The target is the bacterial large ribosomal subunit protein bL27.

Target sequence: MAHVKAGGSRASQHSQRAGKRLGVKIYGGEKVKNGMIIVRQRGAQFHAGIGTEVGKDFTLYSTADGIVNFKVKKGTQIIEVLPAVSNS

Starting nanobody (VHH), numbered sequentially along the chain: QVQLVESGGGLVQPGGSLRLSCAASGIIGSIDSMGWYRQAPGKQRELVARSKSGRSPKYADSVKGRFTISRDNDKSTVYLQMNSLKPEDTAVYYCNIFVDDEEADMIRMSWGQGTQVTVSS

Backbone model:
Amino acid sequence: MAHVKAGGSRASQHSQRAGKRLGVKIYGGEKVKNGMIIVRQRGAQFHAGIGTEVGKDFTLYSTADGIVNFKVKKGTQIIEVLPAVSNS
Amino acid sequence: QVQLVESGGGLVQPGGSLRLSCAASGIIGSIDSMGWYRQAPGKQRELVARSKSGRSPKYADSVKGRFTISRDNDKSTVYLQMNSLKPEDTAVYYCNIFVDDEEADMIRMSWGQGTQVTVSS
Repeated sequence: MAHVKAGGSRASQHSQRAGKRLGVKIYGGEKVKNGMIIVRQRGAQFHAGIGTEVGKDFTLYSTADGIVNFKVKKGTQIIEVLPAVSNS
Repeated sequence: QVQLVESGGGLVQPGGSLRLSCAASGIIGSIDSMGWYRQAPGKQRELVARSKSGRSPKYADSVKGRFTISRDNDKSTVYLQMNSLKPEDTAVYYCNIFVDDEEADMIRMSWGQGTQVTVSS
């Protein structure tokens, strides 16, 4: 009889300090609120622009309510949060 | 350097259909996500649809039920099937890609050049 792990995926949690998963959490054009994390990264791959800041662990988060915008300026990847302005 | 080539834009009548394609080349690593954005004159670029590996596609409310995003991973190509087109859909449509270069521990983002879609009688 093949051994079946009870509870499925919970058994893999024995290392228990599973790090926060890296990557983009909120993409451009999506809404954010002050304090939401946009990217988890190990270095400054994405840099803070308007309405964002980078923490000590390089996590990039919103400091405003608005819409996320990803852009490249002079070869640098920048994330900004702009007001949700729906006018043209 | 990732390169994106969009095609399939054009002029259509209201109620018509178009299929946009965006082929990616020069990828180092794996595709994290690909998406479509649009920008009408005098407006901010807005999300239309995004396909992220391992997740259901995301759509703007204004296009749900009318537009369908799909990917062909073997060809590194994302498609946008646009049905029941309205004049409000007139815009330049841009392809967007995020590539996860795991060996360099980098995520890289690129935009396409854009393709014009015009819906007018």

All structures and binding outcomes here come from computed predictions of the interface, and none has been measured.

The first variant carries K58Q, which is predicted to impair binding severely. In the starting design, K58 of the binder's CDR2 lies against target E30 and forms a salt bridge with it. Glutamine is polar but uncharged, so it cannot keep that pairing, and the variant has no reliably modelled binding position. The starting design, which remains the parent sequence, seems to depend on a positive charge near E30.

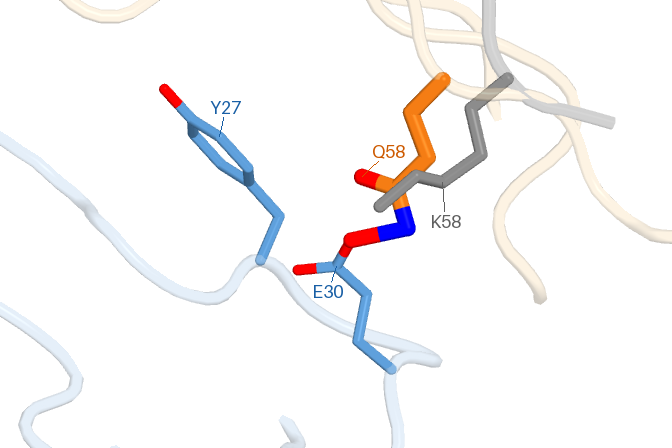
K58Q near target Y27 and E30, with the old side chain in gray, the new one in orange and target residues in blue. In every panel, a dashed line is a polar contact in that particular model; a bond that most other predictions lack is treated as absent in the text.

With D32G+R50L+K58Q, the modelled interface improves. In CDR1, G32 gives up the aspartate's hydrogen bond to target Y27 and only grazes the ring. In CDR2, L50 keeps the arginine's contact with Y27 and also touches E30, while Q58 merely brushes target G29 and E30. Binder K52 trades its hydrogen bond to Y27 for a salt bridge with E30, and binder M109 loses a backbone hydrogen bond to target Q77.

K52 taking over the charge pairing may explain why K58Q is tolerated here, although the gain cannot be assigned to any one change. This variant becomes the parent sequence.

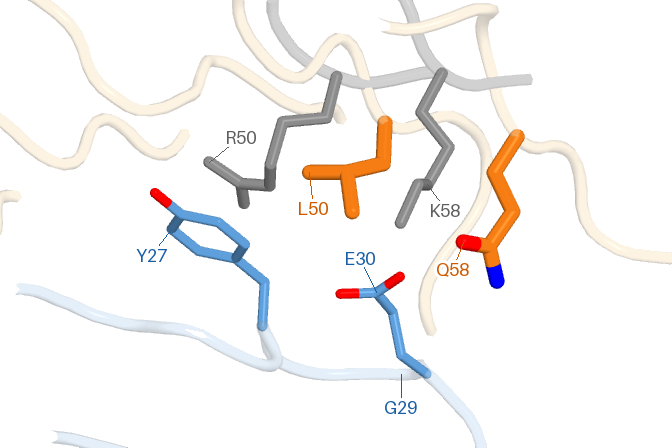
R50L and K58Q beside target Y27, G29 and E30.

Next comes S33D, computed to be strongly unfavorable. The CDR1 serine rests against target Y27, and with aspartate in its place the complex cannot be modelled with confidence. A carboxylate is costly to strip of water, and probably makes a poor neighbor for the aromatic ring.

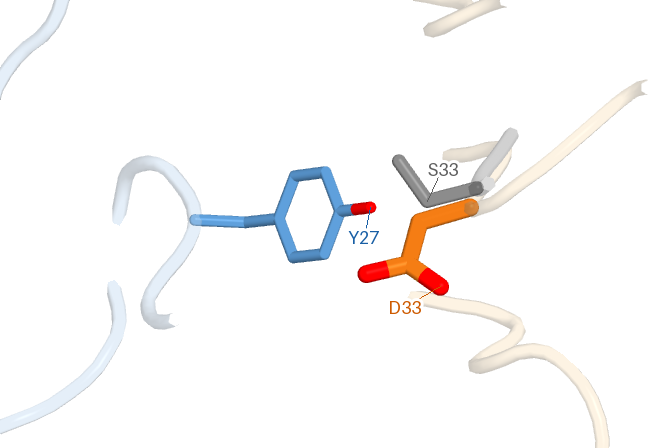
S33D beside target Y27, with the variant overlaid on the parent's pose.

The CDR3 change M109K makes the modelled interface deteriorate sharply. In the parent sequence, M109 only skims target V72 and Q77, yet the lysine variant finds no dependable pose. Such light contacts do little to explain the result, though a positive charge may be unwelcome near this strand region, which includes target K71.

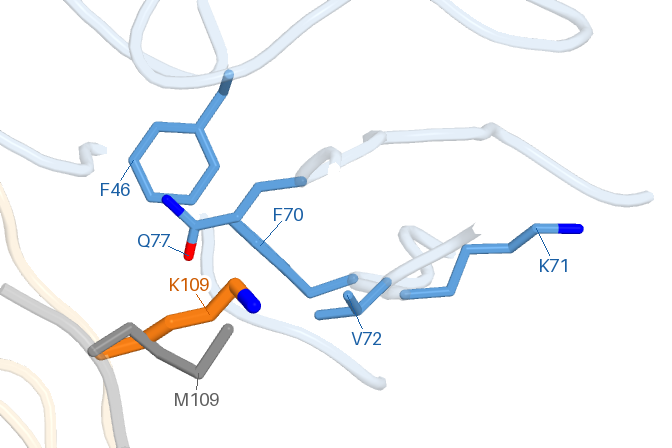
M109K overlaid on the parent's pose, among target F46, F70, K71, V72 and Q77.

S33F is predicted to impair binding, plainly but less drastically than S33D. Phenylalanine lies against target Y27 just as serine does, and acquires no new partner. Two aromatic rings can stack well, but the extra bulk brings no evident benefit here, which suggests that space is limited.

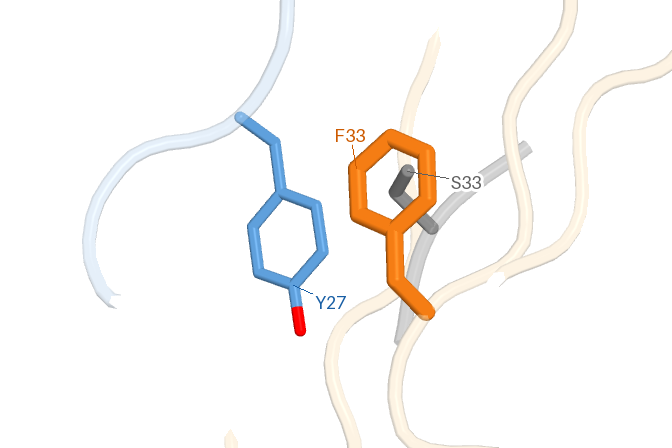
S33F next to target Y27.

The combination L50Y+K52E+D105S is computed to be highly unfavorable. In the parent sequence, binder L50 and K52 both contact target Y27 and E30, with K52 supplying the salt bridge. In CDR3, D105 touches target L22 and pairs with target R42. The variant, which has no trustworthy pose, enlarges position 50, puts a negative charge beside E30 and removes the charge facing R42. Any of these could be responsible.

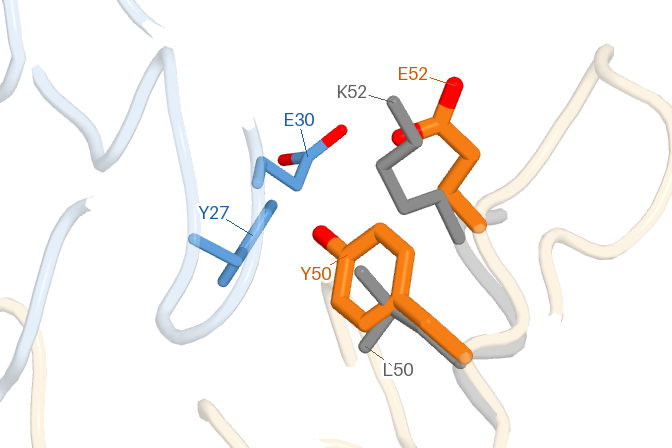
L50Y and K52E overlaid on the parent's pose, near target Y27 and E30.

Changing CDR3 by I107N is predicted to impair binding greatly. I107 nestles against target G23, V24 and F46, and its backbone forms a hydrogen bond with target Q45. Asparagine makes only glancing contact with G23, Q45 and F46, and the hydrogen bond is gone. A polar amide appears to be a poor substitute for a branched hydrocarbon on this largely nonpolar patch.

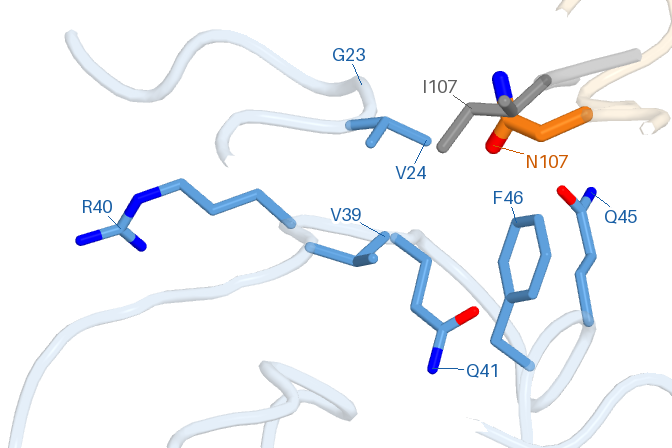
I107N with the surrounding target residues, including G23, V24, Q45 and F46.

The modelled interface also deteriorates heavily with L50A. The binder's leucine spans target Y27 and E30, and trimming it to a methyl group leaves the binding position uncertain. Alanine is presumably too short to cover the same surface, so nonpolar character alone is not enough.

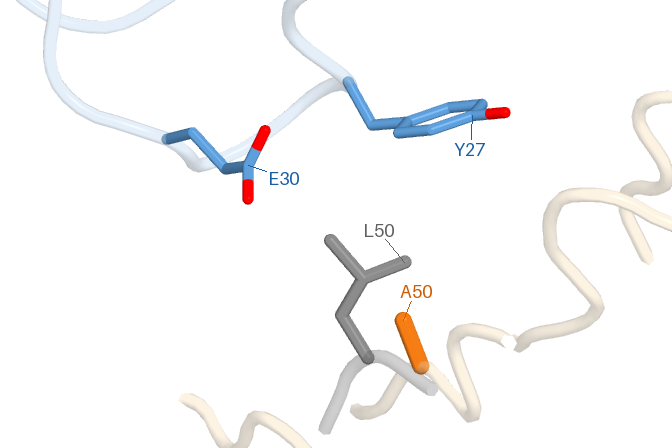
L50A beside target Y27 and E30.

G32F is computed to be very unfavorable. Where the binder's glycine hardly reaches target Y27, phenylalanine settles against target G23. The binder shifts on the target, and its Q58 gains a hydrogen bond to E30. The ring may be accommodated only by displacing the rest of the interface, in which case the new contacts come at a high price.

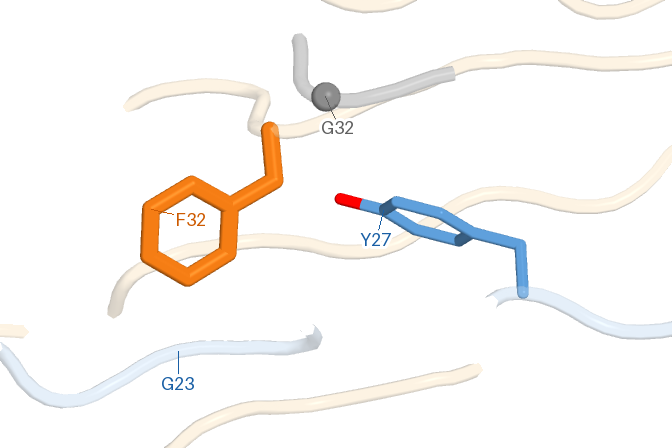
G32F with target G23 and Y27.

The variant S33A is predicted to improve binding. Alanine keeps the contact with target Y27 while shedding the serine hydroxyl. Farther away, binder D105 gains a backbone hydrogen bond to target Q45, and M109 sits more closely against target Q77. Taken with the aspartate and phenylalanine variants, this suggests that a small, nonpolar side chain seats best beside Y27. S33A is carried forward in the new parent sequence.

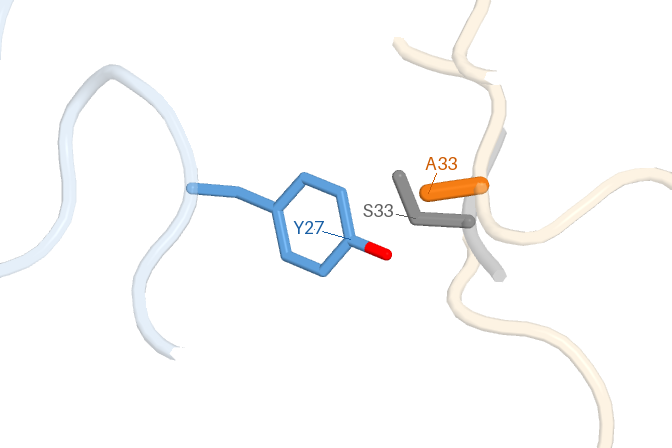
S33A against target Y27.

With M109F, the modelled interface deteriorates markedly. Binder M109 now contacts target F46 and Q77, and phenylalanine touches the same residues. However, binder F98 loses its own contact with F46. The rigid ring may crowd a spot that flexible methionine can share with its neighbor.

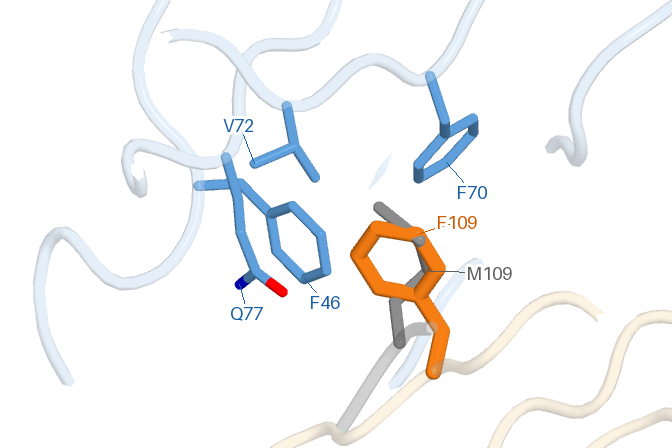
M109F among target F46, F70, V72 and Q77.

L50F is predicted to impair binding substantially. The phenylalanine stays on target Y27 but loses leucine's contact with E30, and the binder moves out of its previous position. Since alanine also fares badly, position 50 seems to need a particular size and shape, with a flat ring fitting less well than branched leucine.

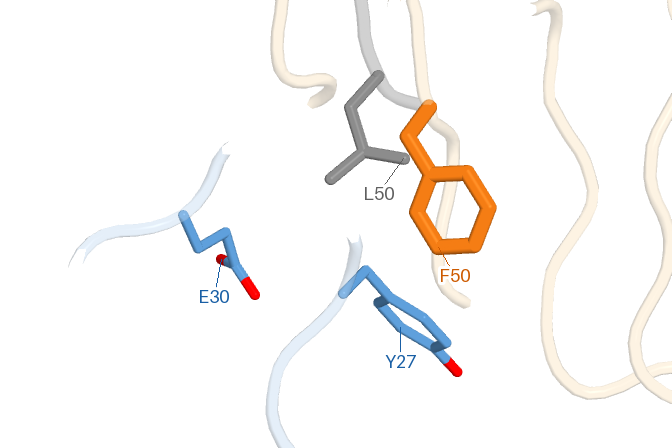
L50F near target Y27 and E30.

For I107H, the computed effect is strongly unfavorable. Histidine keeps the contact with target G23 and the backbone hydrogen bond to Q45, but leaves V24 and F46 for L22. It adds a backbone hydrogen bond to target Q77, as does binder M109, which also reaches F70 and K71. Meanwhile, binder F98, D105 and M106 lose their contacts with target F46, L22 and Q45, respectively. The added hydrogen bonds apparently cannot make up for the disturbed packing around F46.

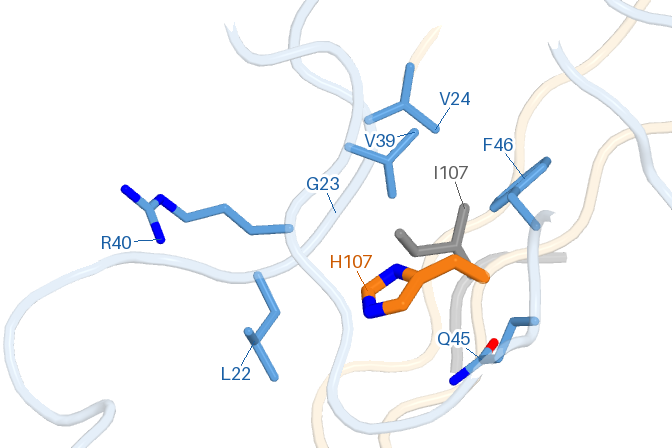
I107H with nearby target residues, including L22, G23, V24, Q45 and F46.

F98Y adds a single hydroxyl to CDR3, and the modelled interface deteriorates badly. Binder F98 lies amid target V24, Y27, F46 and F70. Tyrosine donates or accepts a new hydrogen bond at the backbone of target G28, but no longer touches F46. Binder Q58 gains contact with E30, M109 moves from F46 and Q77 to F70, and D105 loses its backbone hydrogen bond to Q45. Satisfying the hydroxyl may pull the ring away from its best position in this hydrophobic cluster.

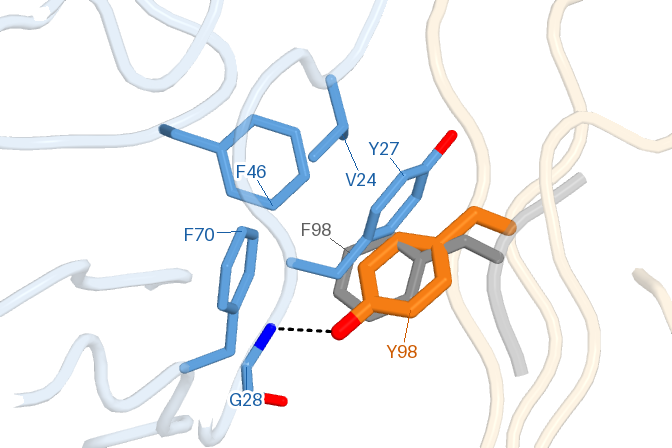
F98Y among target V24, Y27, G28, F46 and F70.

Together, A33Q+D105E+I107L are predicted to impair binding profoundly. No credible pose emerges, so only the old contacts can guide interpretation. Glutamine brings bulk and polarity beside target Y27, glutamate lengthens the side chain that pairs with target R42, and leucine moves the branch point of the residue lying on V24 and F46. The latter two changes look conservative, but their separate effects are unknown.

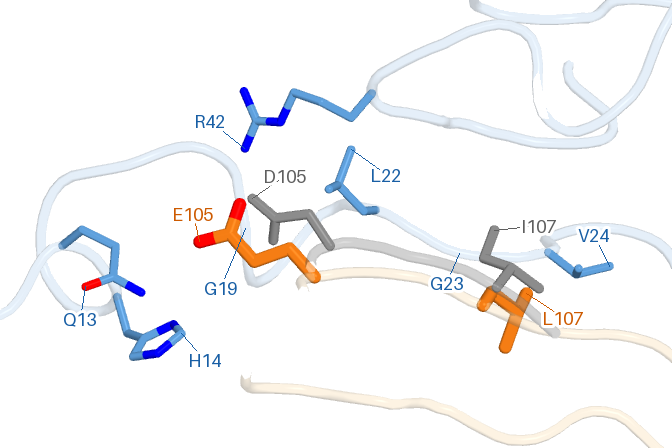
I107L and D105E overlaid on the parent's pose, near target L22, G23, V24 and R42.

I107F is computed to be decidedly unfavorable, with a large drop. Phenylalanine retains target G23 and the backbone hydrogen bond to Q45, but touches L22 and Q41 instead of V24 and F46. As with histidine, binder F98, D105 and M106 lose their hold on F46, L22 and Q45. New contacts from binder Q58 to E30 and from M109 to F70 do not compensate. Neither ring reaches the spot that isoleucine fills, so shape probably matters here as much as hydrophobicity.

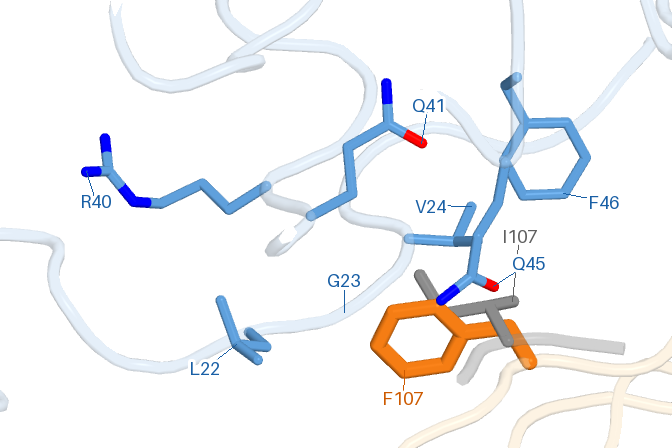
I107F with nearby target residues, including L22, G23, V24, Q41 and F46.

Under D105Q+I107V+M109H, the modelled interface deteriorates steeply. Binder Q105 touches target L22 and R42 but has neither the salt bridge nor the backbone hydrogen bond to Q45. The shorter V107 keeps G23, F46 and its own bond to Q45, but misses V24. H109 stays on F46 and forms a hydrogen bond with Q77. Elsewhere, binder Q58 gains contact with E30, while F98 parts from F46 and M106 from Q45. Lost charge pairing and thinner packing are both plausible causes, and this variant cannot separate them.

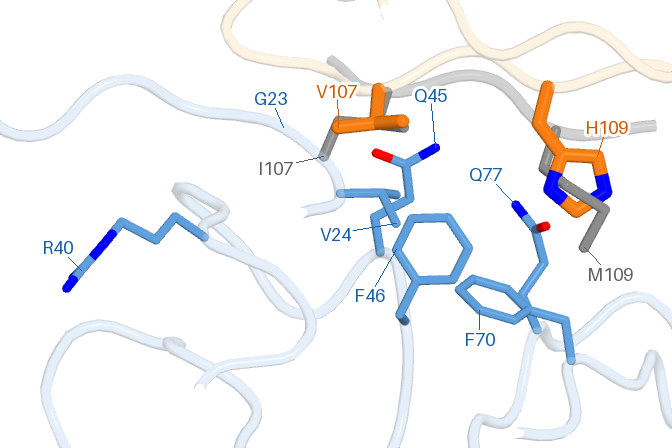
I107V and M109H near target G23, V24, Q45, F46, F70 and Q77.

L50R restores the starting residue and is predicted to impair binding by a wide margin. Arginine still lies on target Y27, and adds a hydrogen bond to the backbone of G28 and a salt bridge with E30. Binder M109 also gains contact with F70. These contacts look attractive and do not explain the result. One possibility is that burying another positive charge, when K52 already pairs with E30 in the parent sequence, costs more than it returns. In this background, the predictions prefer leucine.

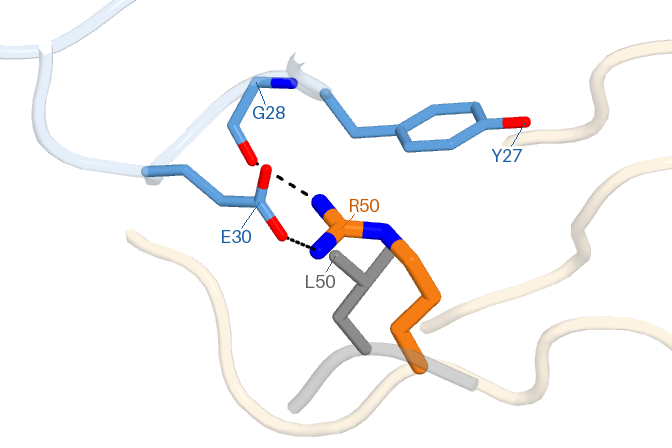
L50R beside target Y27, G28 and E30.

K52L is computed to be severely unfavorable. The binder's lysine rests along target Y27 and forms the salt bridge with E30. Leucine could offer a nonpolar surface to the ring but no charge to the glutamate, and the model cannot place this variant with any certainty. This supports the inference that E30 needs a positive partner, a role that K52 fills once K58 is gone.

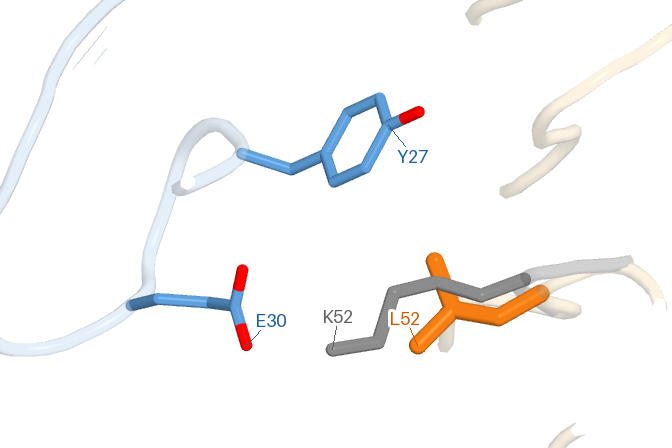
K52L overlaid on the parent's pose, near target Y27 and E30.

The best design overall is D32G+S33A+R50L+K58Q. It is predicted to bind far better than the starting nanobody, and its interface is modelled with confidence.

Final sequence: QVQLVESGGGLVQPGGSLRLSCAASGIIGSIGAMGWYRQAPGKQRELVALSKSGRSPQYADSVKGRFTISRDNDKSTVYLQMNSLKPEDTAVYYCNIFVDDEEADMIRMSWGQGTQVTVSS

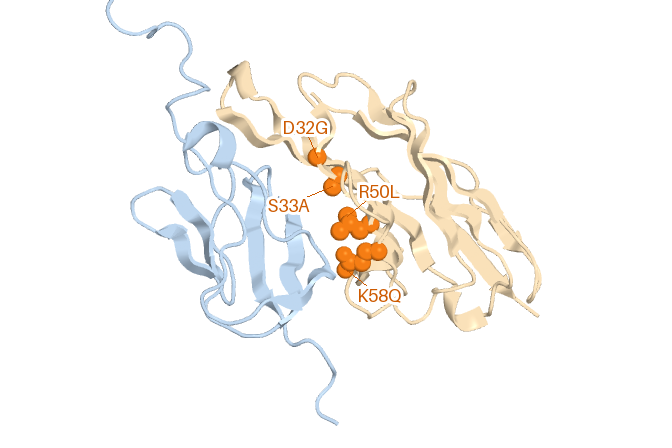
The whole final complex, with the target in pale blue, the binder in pale orange and side chains that differ from the start as orange spheres.

Against this target, the predictions favor a close nonpolar fit flanked by well-placed charges. Around target Y27, they favor a small nonpolar residue at binder position 33 and a medium, branched one at 50, with alanine and leucine the best of those tried. Glycine at 32 is much preferred to phenylalanine. Target E30 calls for a positive partner, supplied by K52, and glutamine at 58 is tolerated only in the designs where K52 has taken that role.

On the hydrophobic patch formed by target V24, F46 and F70, the predictions favor phenylalanine at binder position 98, isoleucine at 107 and flexible methionine at 109. Loss of the contact between position 98 and F46 recurs among the unfavorable variants. Beside this patch, binder D105 pairs with target R42, although it is never changed alone, and the backbones of D105 and I107 form hydrogen bonds with Q45. Binder Y37, L47, M106 and W111, all untested, complete the interface at target G28, G29, Q45 and F70, respectively.

The predictions argue against aromatic rings at binder positions 32, 33, 50, 107 and 109, against new charges at 33, 50 and 109, and against added polar groups at 98 and 107. An extra hydrogen bond or salt bridge is a poor guide on this surface, where the computed outcomes favor keeping the fit around target Y27 and F46 intact.